Nanobody mutations at the surface of a poppy OTU thioesterase

The target is an OTU ubiquitin thioesterase from Papaver, or possibly one domain of it, from a family that removes ubiquitin from proteins. The site is a stretch of beta strands flanked by helices and loops, and the binder is a 118-residue nanobody.

Target sequence: MEGVDGIMVRRSVPSDHSCLFSAIGYVMDHDRNKATELRQVIVQKVASDPTKYTEAFLEVSNEEYCSWIQNSNTWGGAIELSILSEYYQKEIAAYHTDNVRCYVYGEDQKYTEMVLLIYDGRHYDALAISQAYGVSEEFDQTVFPVQEDKSIGRVHELALDLVNEEAR

Starting nanobody: QVQLQESGGGLVQAGGSLRLSCAASAAPGVTLNMGWYRQAPGKERAAAAAAWTGVLTYAADSVKGRFTISRDNAKNTVYLQMNSLKPEDTAVYYCAADGVLHPDTEYWGQGTQVTVSS

A model of the two together, with the target as the first chain:
């Protein structure tokens, strides 16, 4: 018998075009208000490395992409998660409720910590372990150690249980 | 362009085992999420098992404990070990994959028949 001391909870962020960045800000910095800052992180990384971030990779020119992602009405996605994984030096796992799939960013970089997001095909929210329902968010655990076997232990099963409940 | 090569299907008696494999032809270093889906006659296709990393896996409740998914990331190959097979496991099994950076583009195999006789 193996117990996890806590429950997996979904922590909502504002339902707008910056939700990916708000959710990342919460799990990484405990701050839902990082979207403008994180969009700039993306721009700086992409603009500074045009040999990686080519038109073939971005589907538009590097300059056009940078202009596009700065706009607060622009949705973030997989490219942004991969860049933010490198920026924070942590793996990011996005658990999708619509097809019960998990996408892991930064897996091959040997990072030792992982953060978890939930995504329903439109909106990103954060995932955390809380001691119990009703406990303050300030006590959330949002960063999880990645073991030598690359697992996060029982945390993965708790995340899947929540995803399966949300998909119903 | 990603192509999926499935193998290992066939006819087996109830209680028996089969091992399916699916190799993805993709450029070296391309990271794919890979999994197995199945479609029984008259039913919708449903997920059976998936591997997102080498150790982050999923198995549907109906097969949990009997099916084990594993993968060889260096070869972009996923395996489905199916034990204690039941007639209700009879279905066409499909390998599917998508890219972590481009999850909207899914690739599917042609399917392999698994038939479990009583």
């Amino acid at each position: 018998m193996e117990g996890v001391d806590g429950i997996m909870v979904r922590r909502s962020v504002p339902s707008d075009h910056s939700c990916l960045f708000s959710a990342i800000g919460y799990v990484m910095d405990h701050d839902r208000n990082k979207a403008t800052e994180l969009r700039q992180v993306i721009v700086q990384k992409v603009a500074s490395d045009p040999t990686k971030y080519t038109e073939a990779f971005l589907e538009v020119s590097n300059e056009e992409y940078c202009s596009w992602i700065q706009n607060s009405n622009t949705w973030g996605g997989a490219i942004e998660l991969s860049i933010l994984s490198e920026y924070y030096q942590k793996e990011i796992a996005a658990y999708h409720t619509d097809n019960v799939r998990c996408y892991v960013y930064g897996e091959d970089q040997k990072y030792t910590e992982m953060v978890l997001l939930i995504y329903d095909g439109r909106h990103y929210d954060a995932l955390a372990i809380s001691q119990a329902y009703g406990v303050s968010e300030e006590f959330d655990q949002t960063v999880f150690p990645v073991q030598e076997d690359k697992s996060i232990g029982r945390v993965h099963e708790l995340a899947l249980d929540l995803v399966n409940e949300e998909a119903r | 362009q990603v192509q999926l090569q499935e193998s290992g299907g066939g006819l087996v008696q109830a209680g028996g085992s089969l091992r399916l494999s699916c190799a993805a032809s993709a450029a070296p270093g391309v990271t794919l999420n890979m999994g197995w889906y199945r479609q029984a006659p008259g039913k919708e296709r449903a997920a059976a098992a998936a591997a997102w990393t080498g150790v982050l896996t999923y198995a549907a409740d109906s097969v949990k404990g009997r099916f084990t998914i594993s993968r060889d990331n260096a070869k972009n190959t996923v395996y489905l070990q199916m034990n204690s097979l039941k007639p209700e496991d009879t279905a066409v099994y499909y390998c599917a994959a998508d890219g972590v950076l481009h999850p909207d583009t899914e690739y599917w195999g042609q399917g392999t028949q698994v038939t479990v006789s009583s």

Numbering is sequential along each chain. All structures and outcomes here come from computation, not experiment. Mutations are always in the binder, and each variant is built on and compared with the incumbent, the best design so far.

1. The first mutation is H to Y at position 102 in CDR3, where histidine only grazes target F57. Predicted affinity worsens. Tyrosine hydrogen-bonds to the F57 backbone and rests on target I79, but binder T53 loses target V104. The local gains may come at the cost of fit elsewhere.

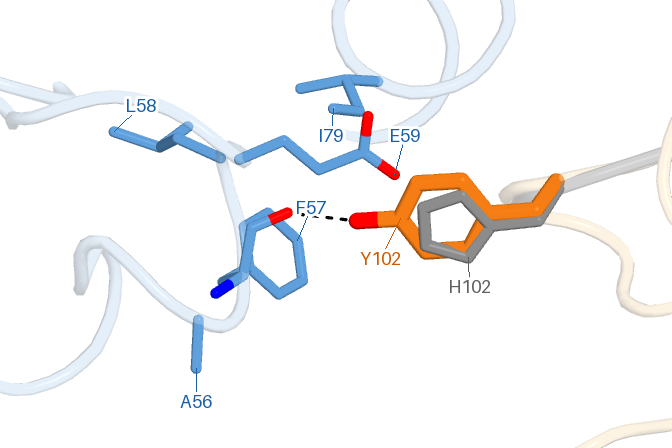
H to Y at 102 near target F57 and I79, with the old side chain gray, the new one orange and target residues blue. In every panel, a dashed line is a polar contact in that particular model; some don't hold up in repeat predictions, and the text doesn't count them.

2. For L to I at position 56 in CDR2, where leucine lies against target M114 and H156, the computed verdict is strongly unfavorable. No reliable pose emerges. Isoleucine is just as hydrophobic but branches nearer the backbone, so shape probably matters here.

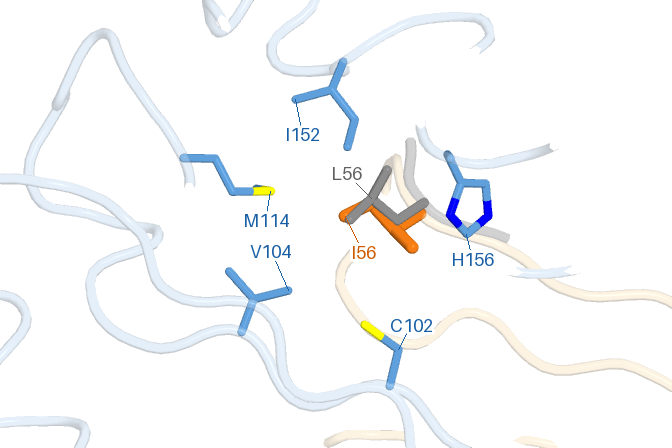
L to I at 56, with target M114 and H156.

3. W to R at position 52 replaces a CDR2 ring touching target V100, R101, C102, H156 and L160. It likely makes a much looser binder, whose placement is uncertain. Arginine presumably cannot cover that broad patch, and would bring positive charge near target R101.

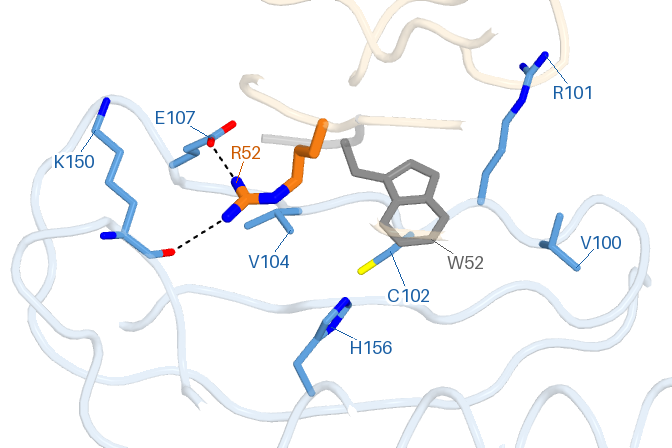
W to R at 52, with target V100, R101, C102 and H156.

4. The binder with Y to D at position 58, a CDR2 residue resting on target V100, should bind far less avidly than the incumbent. The model cannot settle on a pose. A short carboxylate is probably a poor partner for valine.

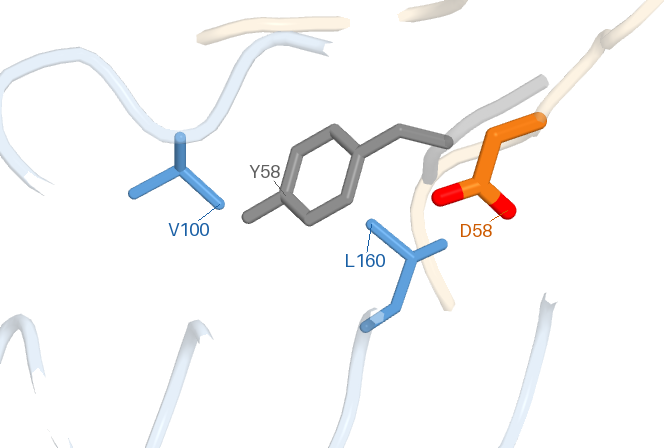
Y to D at 58, with target V100 and L160.

5. Next come W to I at position 52 and T to I at position 53, replacing the broad tryptophan contact and a CDR2 threonine touching target V104 and E107. Predicted affinity falls sharply, with no dependable pose. Losing the ring could explain this, though neither mutation is isolated.

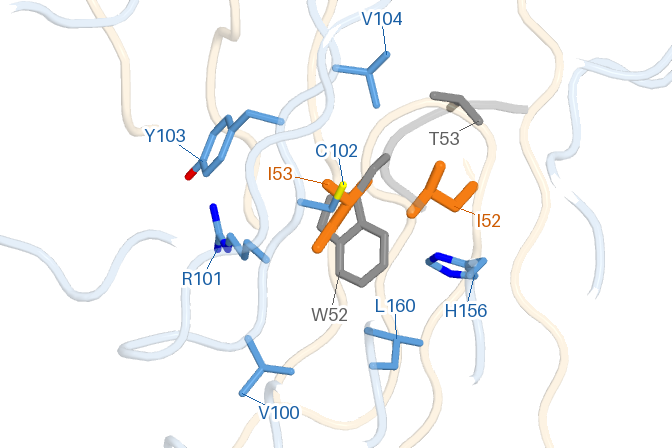
W to I at 52 and T to I at 53, laid onto the incumbent's pose near target V100, V104 and L160.

6. T to R at position 53, beside target V104 and E107, accompanies D to Y at position 98, a CDR3 aspartate that salt-bridges target R101 and hydrogen-bonds to target Y103. The computed verdict is strongly unfavorable, and the pose is unresolved. Tyrosine cannot keep the salt bridge, but a bulky arginine may also be responsible.

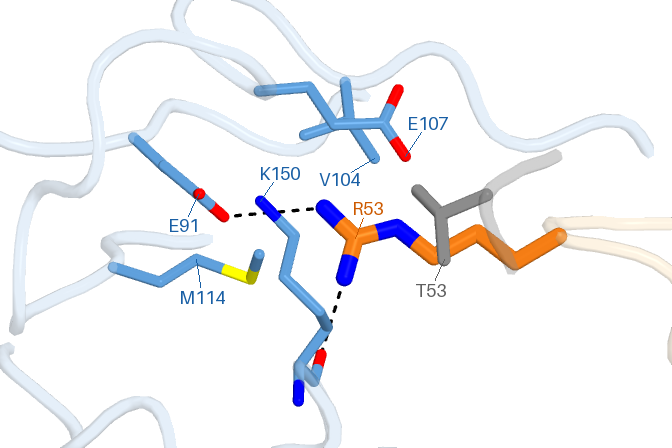
T to R at 53, with target V104 and E107.

7. Y to W at position 58 enlarges the ring lying on target V100. It likely makes a tighter binder than the incumbent, and is carried forward. Tryptophan keeps V100 and also reaches target L160, plausibly burying more nonpolar surface.

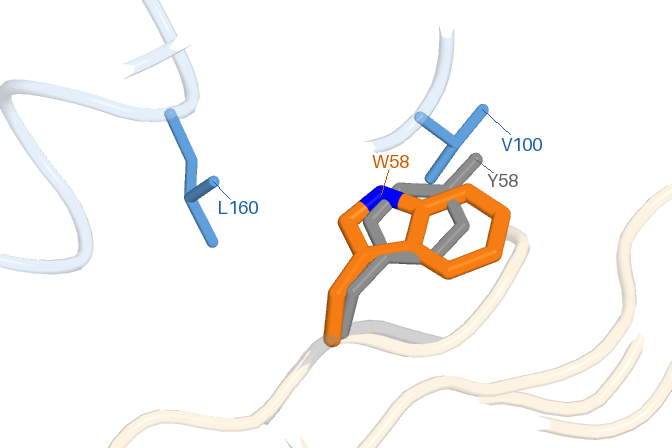
Y to W at 58, with target V100 and L160.

8. T to K at position 31 changes a CDR1 residue with no lasting target contact. This variant should bind more avidly, and becomes the incumbent. Lysine forms salt bridges with target E107 and D108, which apparently outweigh a lost contact between binder H102 and target E59.

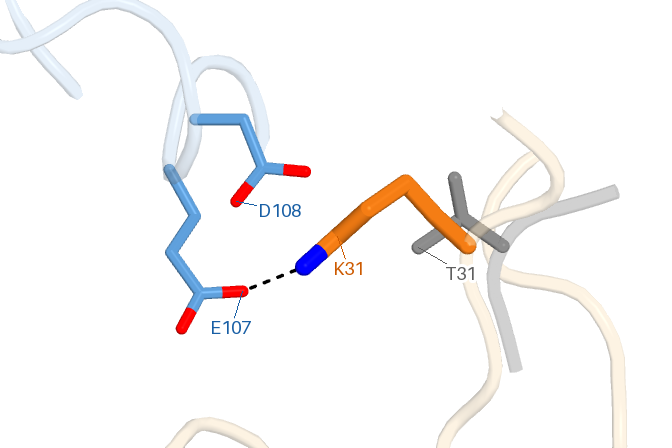
T to K at 31, with target E107 and D108.

9. This variant pairs T to L at position 53, against target V104 and E107, with E to M at position 106, a CDR3 glutamate salt-bridged to target R101. Predicted affinity worsens. Leucine keeps only E107, and methionine merely touches R101. Binder Y37 and G54 also lose hydrogen bonds to target R101 and E107, respectively. A new contact between binder A47 and target V100 seems too little compensation.

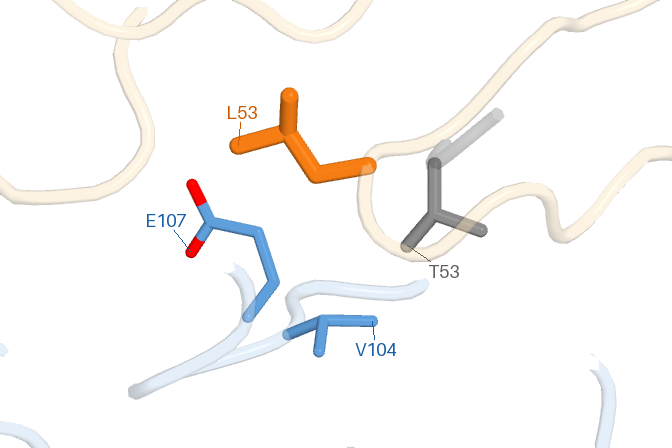
T to L at 53, with target V104 and E107.

10. Consider V to G at position 55, a CDR2 residue touching target K150 and S151, together with H to R at position 102, which brushes target E59. The computed verdict is strongly unfavorable. Without a trustworthy pose, there are no contacts to explain why.

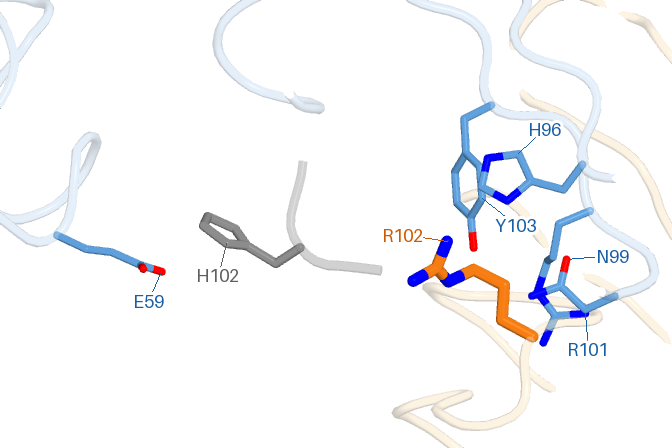
H to R at 102, laid onto the incumbent's pose near target E59 and R101.

11. K to D at position 31 replaces the partner of target E107 and D108, while L to F at position 101 changes a CDR3 contact with target F57 and A78. The pair likely makes a much looser binder. Phenylalanine keeps F57 and trades A78 for target S82. Aspartate sits close to the like-charged D108, making repulsion a plausible contributor.

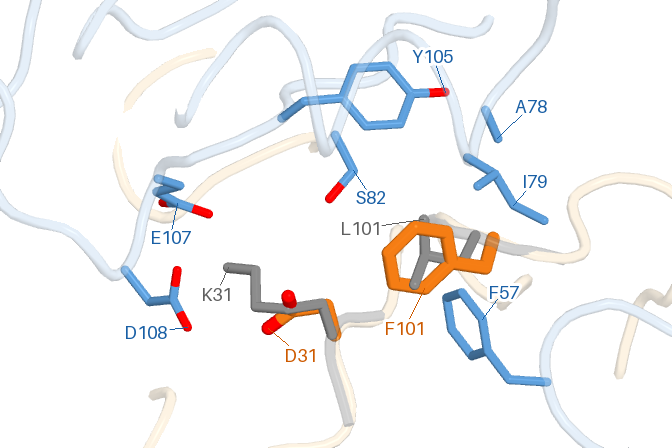
L to F at 101 and K to D at 31, with target F57, S82, E107 and D108.

12. With L to R at position 56, again the leucine against target M114 and H156, the binder should bind far less avidly. Arginine salt-bridges target E91, touches V104 and hydrogen-bonds to the K150 backbone. Binder T53 gains a hydrogen bond to target E107 but loses its packing, and binder W52 loses target V100. The longer side chain appears to unsettle CDR2.

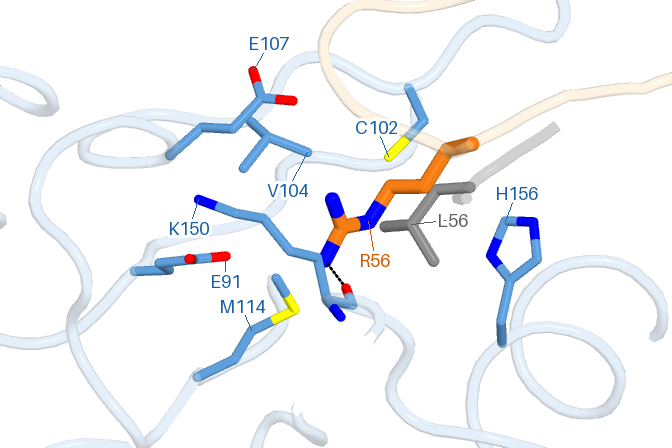
L to R at 56, with target E91, V104 and K150.

13. Here V to I at position 55, beside target K150 and S151, comes with E to Q at position 106, the partner of target R101. Predicted affinity worsens. Isoleucine keeps both contacts, whereas glutamine holds none steadily, and binder Y37 again loses its bond to R101. The missing charge is the likelier cause.

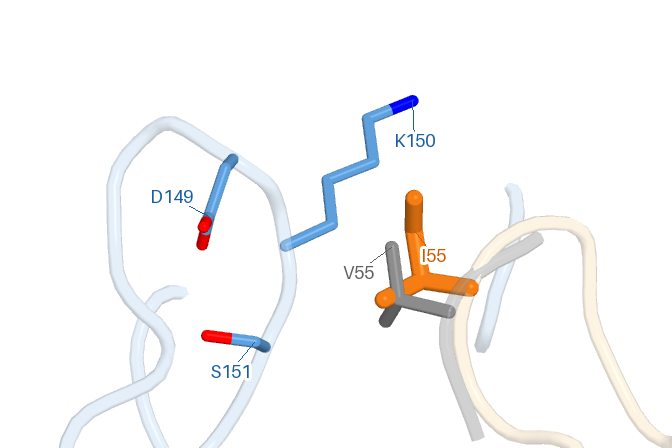
V to I at 55, with target K150 and S151.

14. For T to D at position 57, a CDR2 residue whose backbone hydrogen-bonds to target H156, the computed verdict is strongly unfavorable. No convincing pose is found. A backbone bond could in principle survive the change, so the known contact does not explain this.

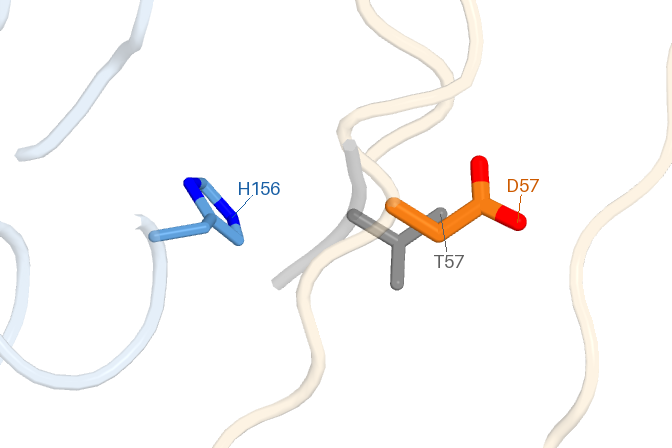
T to D at 57, with target H156.

15. G to N at position 99 joins H to R at position 102, at CDR3 residues that only skim target Y103 and E59, respectively. This likely makes a tighter binder, and both are kept. Arginine salt-bridges E59 and hydrogen-bonds to the backbone of target A56 and F57. Binder V100 gains a backbone bond to target Y105, while binder N73 loses a bond to target E107. Asparagine still makes little contact, but given variant 10, it may help by shaping the loop.

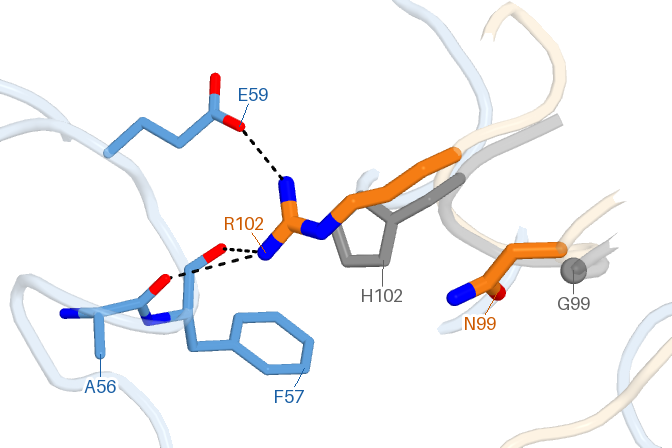
H to R at 102 and G to N at 99, with target A56, F57 and E59.

16. V to G at position 55 removes the side chain touching target K150 and S151, and W to Y at position 58 restores the original ring in place of one spanning target V100 and L160. This variant should bind more avidly, and becomes the incumbent. Glycine has no stable contact and tyrosine keeps only V100, yet binder T53 now hydrogen-bonds to the backbone of target V104, which binder L56 also touches. CDR2 may be seating better, though neither mutation can be credited alone.

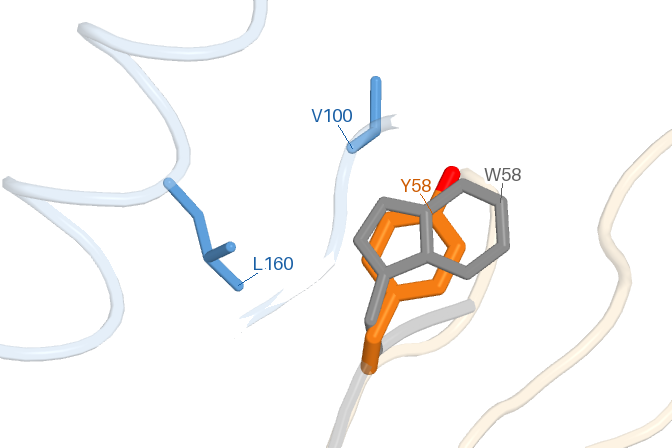
W to Y at 58, with target V100 and L160.

17. L to E at position 56, now against target V104 and H156, is paired with Y to F at position 58, on target V100. Predicted affinity falls sharply. Phenylalanine keeps V100, but glutamate retains only H156. Binder T53 and G54 lose their hydrogen bonds to target V104 and E107, suggesting that CDR2 is again disturbed.

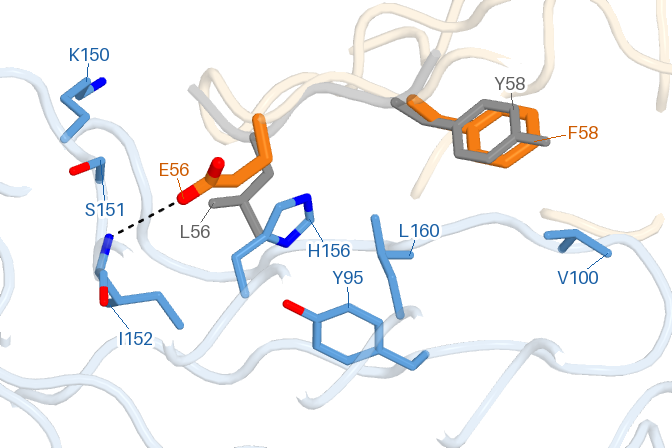
L to E at 56 and Y to F at 58, with target V100 and H156.

The best design is variant 16, which differs from the start by K31, G55, N99 and R102. It is predicted to bind far better than the starting nanobody, with a confidently modelled interface.

Final nanobody: QVQLQESGGGLVQAGGSLRLSCAASAAPGVKLNMGWYRQAPGKERAAAAAAWTGGLTYAADSVKGRFTISRDNAKNTVYLQMNSLKPEDTAVYYCAADNVLRPDTEYWGQGTQVTVSS

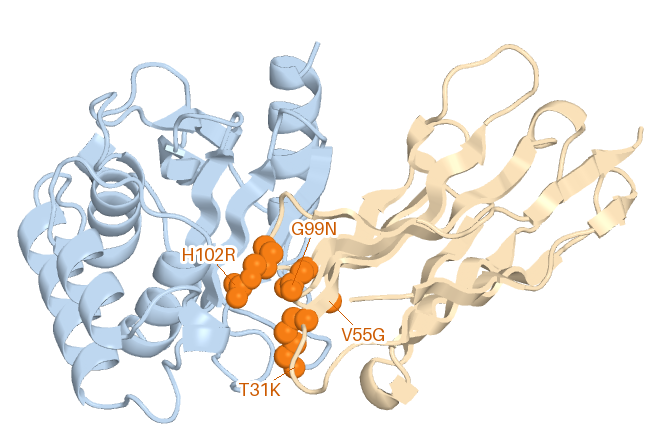
The final complex, with the target pale blue, the binder pale orange and side chains that differ from the start as orange spheres.

The predictions favor a nonpolar core in CDR2: binder W52 across target V100 to C102, H156 and L160, leucine at 56, and tyrosine or tryptophan at 58. Threonines at 53 and 57 are best kept, and in CDR3, binder V100, L101 and P103 cover target Y105, F57 and Y103.

Around these, the predictions favor complementary charges: binder D98 and E106 facing target R101, K31 facing target D108, and R102 facing target E59. They disfavor replacing W52 or L56, putting aspartate at 57 or 58, and, less certainly, removing or reversing those charges. Context matters too: G55 and R102 fare badly when introduced together, yet both belong to the best predicted design, where N99 and Y58 accompany them.